Leucines, isoleucines and prolines lay among charged and polar groups at this site, where strands, loops and a helix came together. The chemical problem was to cover the greasy side chains without cutting their polar neighbors off from water and leaving them unpaired. The target was a Bosea protein annotated as required for attachment to host cells, possibly just one domain of it.

Target sequence: MSTHPVRLPHMSWLIVFDGAKALILRNTGKEQSPQLELVEAMQHRSPPSHELGRTRPGRVRQSHGPARSAVEEPDLHLAEELSFVKDVSAMVEKSVRGQAALNLVLAAPPKLLGELRRCLTPPVQALIVAEIGKDLTKLPIPEIERHFGA

Starting binder, a three-helix minibinder of 73 residues: SLSEEERREAERFVRELFEWILRRPRRTARSEEELLEAIRRMWERYIRAYGEMSPEEFALYQRIFRRLLAELQ

Modelled complex:
Amino acid sequence: MSTHPVRLPHMSWLIVFDGAKALILRNTGKEQSPQLELVEAMQHRSPPSHELGRTRPGRVRQSHGPARSAVEEPDLHLAEELSFVKDVSAMVEKSVRGQAALNLVLAAPPKLLGELRRCLTPPVQALIVAEIGKDLTKLPIPEIERHFGA
Amino acid sequence: SLSEEERREAERFVRELFEWILRRPRRTARSEEELLEAIRRMWERYIRAYGEMSPEEFALYQRIFRRLLAELQ
């Protein structure tokens, strides 16, 4: 198992997501010095209960720790996350096919990577060249760029 | 109201994103007004991607952005 940084070649697409938010990005720069363009952003807008403010910008959250405790969490949160991932997959399908993408890289908590992969059609699945088991959605874009290069 | 630590975090986040926006190539602006408008448009696009904020947080982020933009002029 390699822990080497994932490379993001020129014009590769990067989908950064968690259960509440997704950034659909494209590297218009070089692999050595990425320049991420925001193609689309999605947010799970769900104040169906009185619990507002669940997602906030600019803060890095520990993405690995909650996964184990989530086994005991209420079914509603998981169902909402899975429903959101399905919506993300639909947007990815539209964006990728409409712009003839050649490569996809996915970054998300590990449980959600499997879910997204299962929701994608075989042609789009074939474009996935790497997966990163980290939630990068809270980082400002320059910090996301640094995960892939300089 | 927001804590002092939250204000410092907001300042760092907005400054980092603002400087990143400034470093992007811009070859299409024909005037200072067009350049400032392009910066504002990119800010709105990118900050919106980070989700909904409380009105207080949004106002703080916008105030920091406007201050940084004014410093360019």

Nothing here was measured: the structures were predictions, and each verdict on binding was computed from their interfaces. Every variant was made from the best design so far, called the parent. Replacements always refer to binder residues.

F13->L changed a residue in helix 1 whose contacts were unknown, since the starting design could not be placed reliably on the target. Predicted binding held steady, and the parent stayed. The variant had no dependable placement either, so it revealed little about the position.

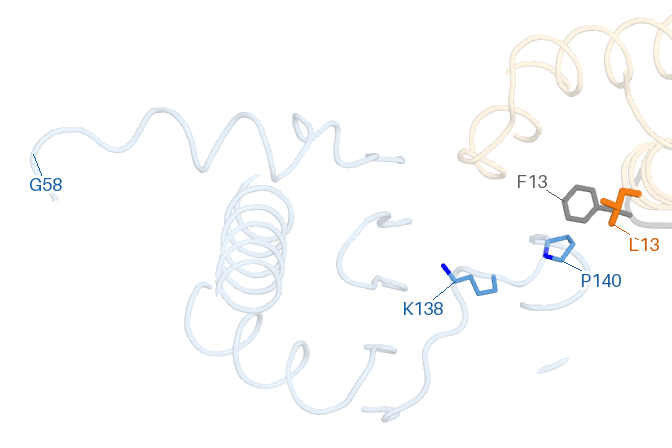
F13->L near target G58, K138 and P140, with the old side chain in gray, the new one in orange and target residues in blue. Only one of the repeated predictions is pictured each time, with dashes for its possible hydrogen bonds; some don't hold up in repeat predictions, and the text doesn't count them.

A49->S added a hydroxyl in helix 2, again with no known contacts to go on. Relative to the parent, this variant was predicted to bind worse, and it was dropped. Its position on the target remained uncertain, so no contact explained the loss.

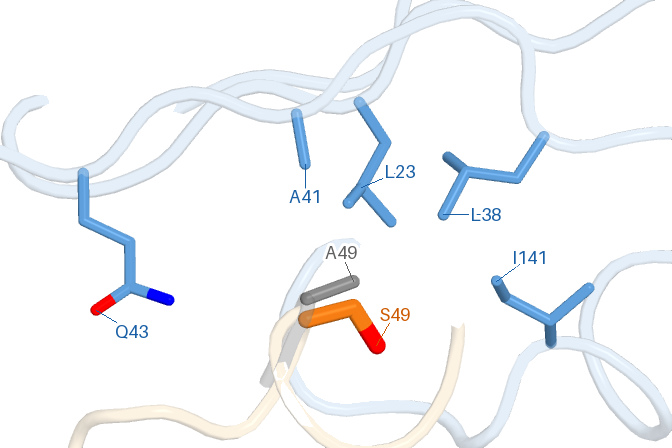
A49->S with target L23, L38, A41, Q43 and I141.

W20->I and Y46->N together removed aromatic rings from helices 1 and 2 of the still unplaced binder. Computed affinity went down, and neither was kept. The variant also lacked a trustworthy pose. Losing ring surface may have mattered, but the two effects could not be separated.

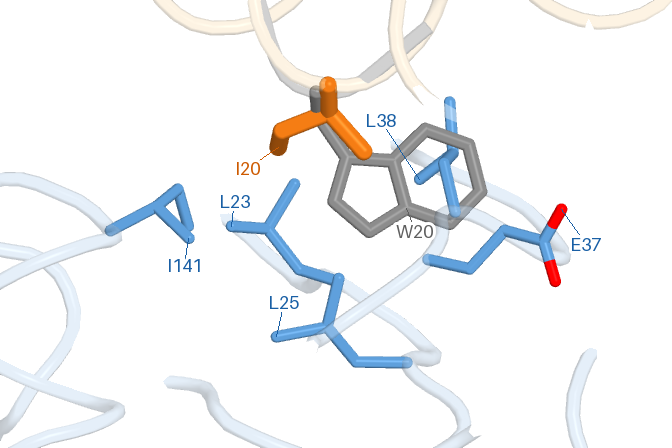
W20->I, with the old binder laid onto the new pose, beside target L23, L25, E37, L38 and I141.

E16->A trimmed an acidic side chain in helix 1 that had no assignable partner. The result was a tighter predicted binder, which became the parent. The complex now had a credible pose, with A16 resting against target P140. A methyl group probably suited the nonpolar proline ring better than a carboxylate, which is costly to strip of water.

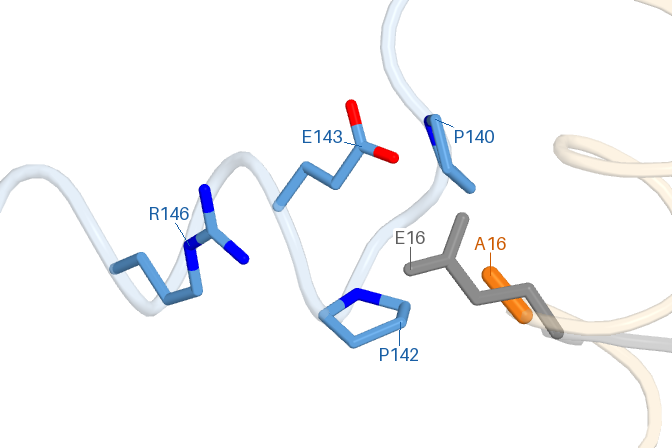
E16->A with target P140, P142, E143 and R146.

F13->W enlarged a ring that now lay against target P140. The variant bound more strongly than the parent in the prediction and took its place. W13 kept the proline contact and added a hydrogen bond to the backbone of target K138. The likely advantage was the indole NH, a donor that phenylalanine lacks.

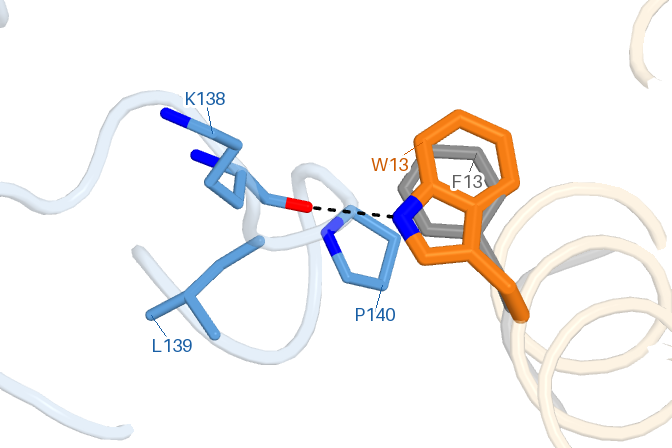
F13->W with target K138, L139 and P140.

Y50->F removed the hydroxyl from a well-connected residue in helix 2. Y50 had touched target L23, T137, L139, P140 and I141, hydrogen-bonded to the backbone of L139 and I141, and bonded to K21 through its own backbone. Predicted binding deteriorated sharply, and the tyrosine stayed. The variant could no longer be placed with confidence. Since the ring was unchanged, the hydroxyl's bonds to the target backbone had probably anchored the complex.

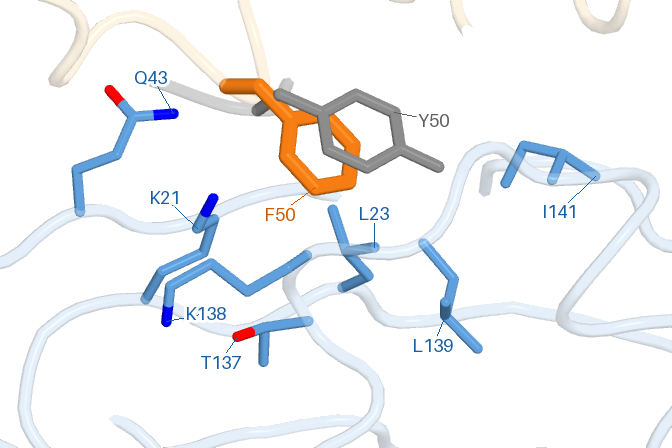
Y50->F, laid onto the earlier design's pose, with target K21, L23, Q43, T137, K138, L139 and I141.

R45->K came with L72->V. In helix 2, R45 had leaned on target L38 and hydrogen-bonded to its backbone, while L72 in helix 3 had no persistent contact. The pair was predicted to bind better than the parent, and both were carried forward. K45 still touched L38 but lacked the hydrogen bond, and V72 stayed off the interface. These contacts did not account for the gain.

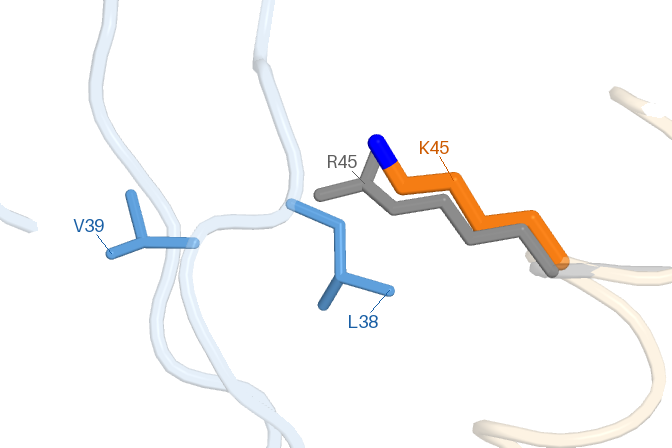
R45->K with target L38 and V39.

E52->N altered the loop after helix 2, where the glutamate had only grazed target Q43. Modelled affinity went up, making this the new parent. N52 settled against Q43 and hydrogen-bonded to the backbone of target A20. A shorter, neutral amide, able to donate as well as accept, plausibly fitted this polar edge better.

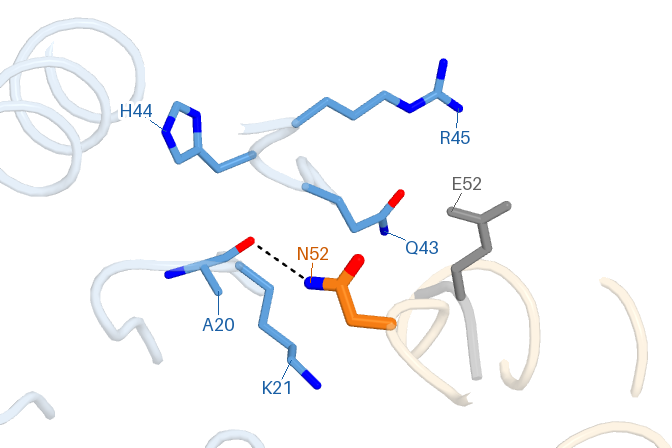
E52->N with target A20, K21, Q43, H44 and R45.

R48->N changed a helix 2 residue whose only link was a hydrogen bond from its backbone to target Q43. The variant was predicted to be about as tight a binder as the parent and was not adopted. N48 made the same bond, which suggested that the side chain contributed little.

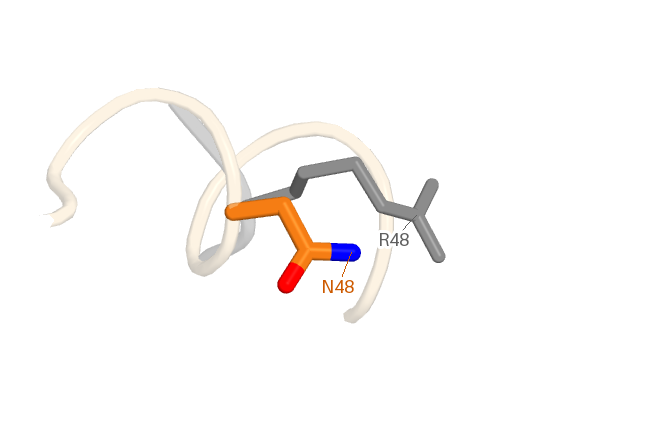
R48->N, with no target residue close enough to be drawn.

W13->F was combined with E32->Q. W13 had covered target P140 and bonded to the K138 backbone, whereas E32 in helix 2 had no regular partner. The variant bound far less strongly in the prediction and was discarded. F13 kept only the proline contact, and Q32 gained none. The missing indole bond was the likelier cause, given the earlier result for F13->W alone, though E32->Q may have contributed.

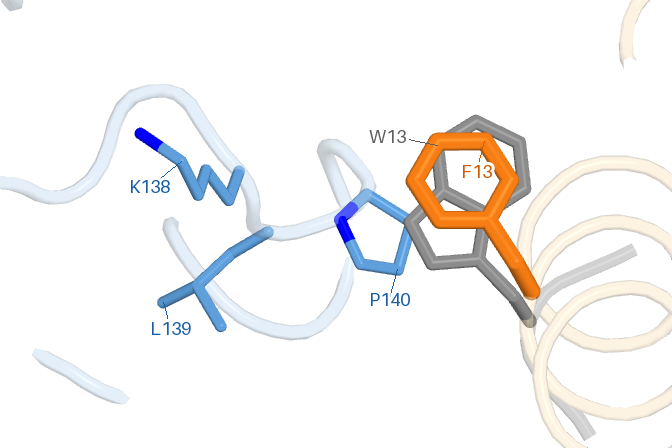
W13->F with target K138, L139 and P140.

P25->A was paired with R48->N. P25 in helix 1 had brushed target Q35, and R48 had its backbone bond to Q43. Predicted binding improved, and both entered the parent. A25 made no lasting contact and N48 kept the bond. Elsewhere, binder R27 gained a hydrogen bond to Q35, and Y50 regained contacts with P140 and I141 that had lapsed in the parent. Because R48->N alone had been neutral, the gain pointed to P25->A or the combination. Removing the proline may have let helix 1 sit more favorably.

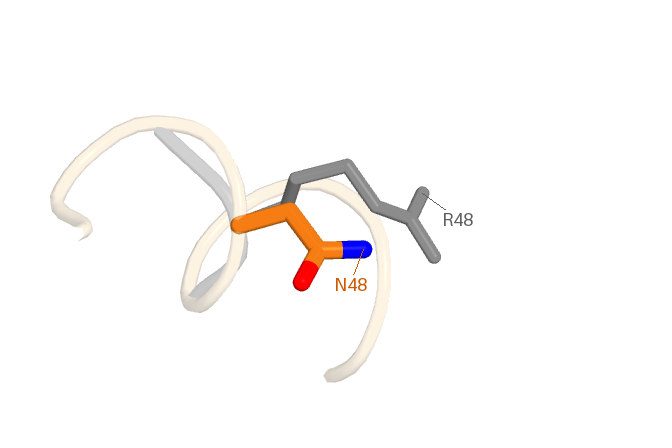
R48->N, shown without target residues because none lay near enough.

A49->I and G51->N added bulk around the end of helix 2. A49 had sat against target L38, with its backbone bonded to Q43, and G51 in the loop had lightly touched K21 and Q43. This variant was expected to bind much worse than the parent, which was retained. I49 met target L23 and A41 instead, and N51 bonded to Q43. Binder R27 lost its bond to Q35, K45 its contact with L38, and Y46 its bond to the L38 backbone. Either larger residue could have pushed the helix out of position.

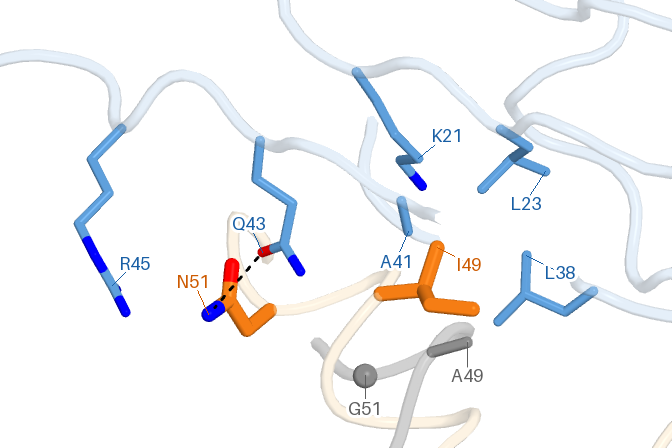
A49->I and G51->N with target K21, L23, L38, A41, Q43 and R45.

R27->L and Y46->E replaced two hydrogen-bonding residues. R27 had bonded to target Q35, while Y46 had lain against L38 and I141 and bonded to the L38 backbone. Computed affinity fell steeply, and both were rejected. No reliable pose remained. A carboxylate in place of a ring between two aliphatic side chains was a plausible cause, but the arginine's bond had been removed too.

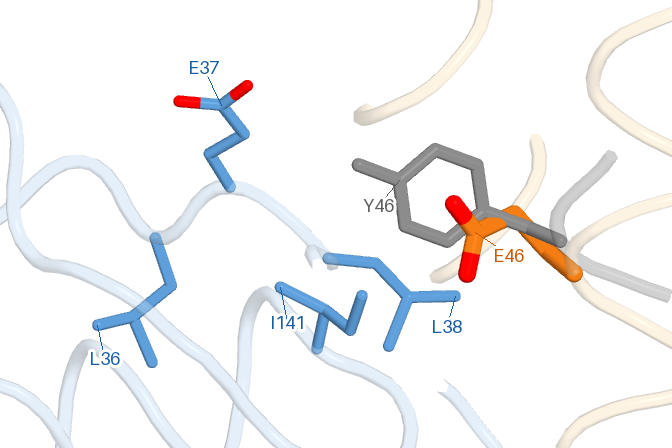
Y46->E with target L36, E37, L38 and I141.

N48->K and A49->V changed neighbors that both bonded to target Q43 through their backbones, with A49 also touching L38. The result was a much looser predicted binder, and the parent stood. K48 kept its bond, but V49, like I49, shifted to target L23 and A41. Binder Y46 lost its bond to the L38 backbone, and Y50 lost its links to K21 and L23. As position 48 had tolerated both arginine and asparagine, crowding by the branched valine seemed the better explanation, although it was not tested alone.

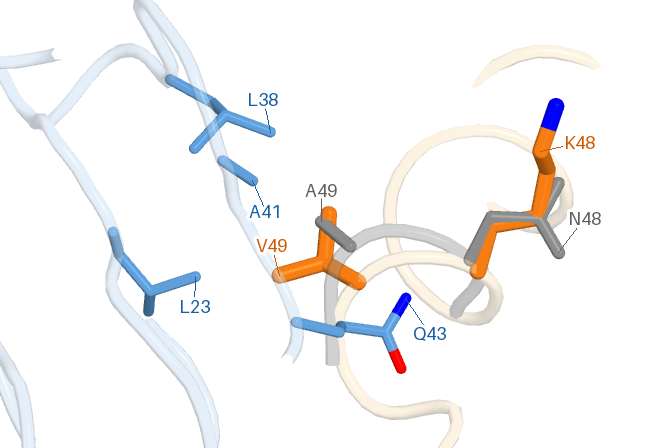
A49->V and N48->K with target L23, L38, A41 and Q43.

K45->R came with Q62->E. K45 had rested on target L38, and Q62 in helix 3 had no consistent contact. The variant was predicted to bind about as strongly as the parent, and neither change was kept. R45 recovered the hydrogen bond to the L38 backbone while still touching that leucine, and E62 stayed clear. The bond apparently added little, unless Q62->E offset it.

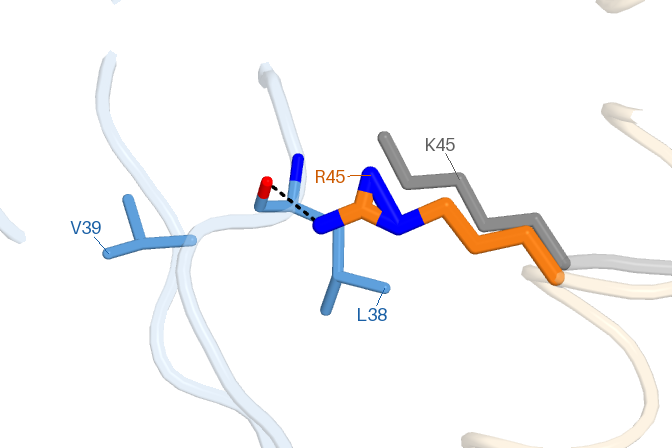
K45->R with target L38 and V39.

W20->L shrank a side chain that had spanned target I141, P142 and E145 and hydrogen-bonded to E145. Predicted binding deteriorated, so the tryptophan stayed. L20 reached only I141 and P142, and binder Y46 lost its bond to the L38 backbone. Binder R24 gained a salt bridge with E145 and a bond to the L36 backbone, apparently too little to replace the indole's breadth and donor group.

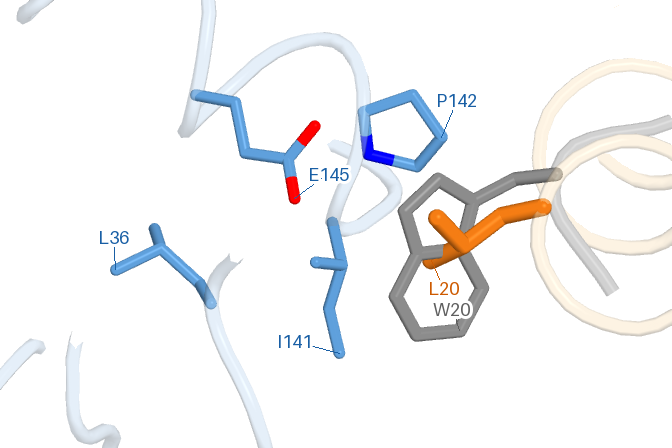
W20->L with target L36, I141, P142 and E145.

The best design overall was the parent formed by P25->A and R48->N, which also carried F13->W, E16->A, R45->K, E52->N and L72->V. It had a confidently modelled interface and was predicted to bind far better than the start.

Final sequence: SLSEEERREAERWVRALFEWILRRARRTARSEEELLEAIRRMWEKYINAYGNMSPEEFALYQRIFRRLLAEVQ

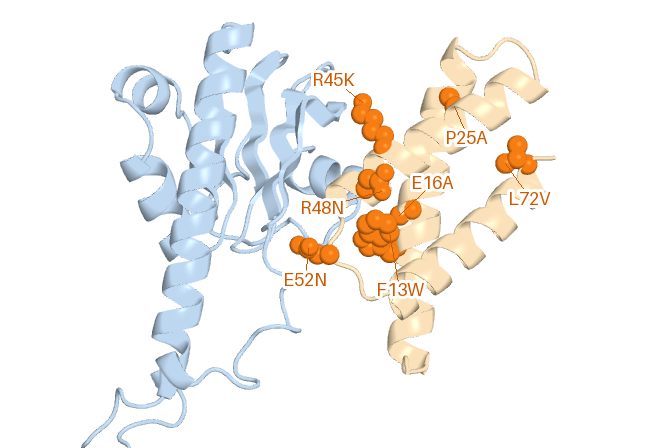
The whole final complex, with the target in pale blue, the binder in pale orange and side chains that differ from the start as orange spheres.

The predictions favored aromatic residues that both covered nonpolar surface and made a hydrogen bond. Binder Y50 bonded to the backbone of target L139 and I141, W13 paired P140 with the K138 backbone, and W20 covered I141 and P142 while bonding to E145. Y46 served similarly at target L38, though it was never replaced alone. Around these, the models preferred alanine at binder position 16 against target P140, alanine at 49 against L38, and asparagine at 52 beside the A20 backbone. Binder L17 touched target I141 and R27 reached Q35, while position 45 appeared to accept lysine or arginine, and 48 arginine or asparagine. The choices to avoid were glutamate at 16 or 52, aromatics without a donor at 13 or 50, smaller aliphatic residues at 20, serine at 49 and, judging from paired replacements, branched side chains at 49 or the loss of tyrosine at 46.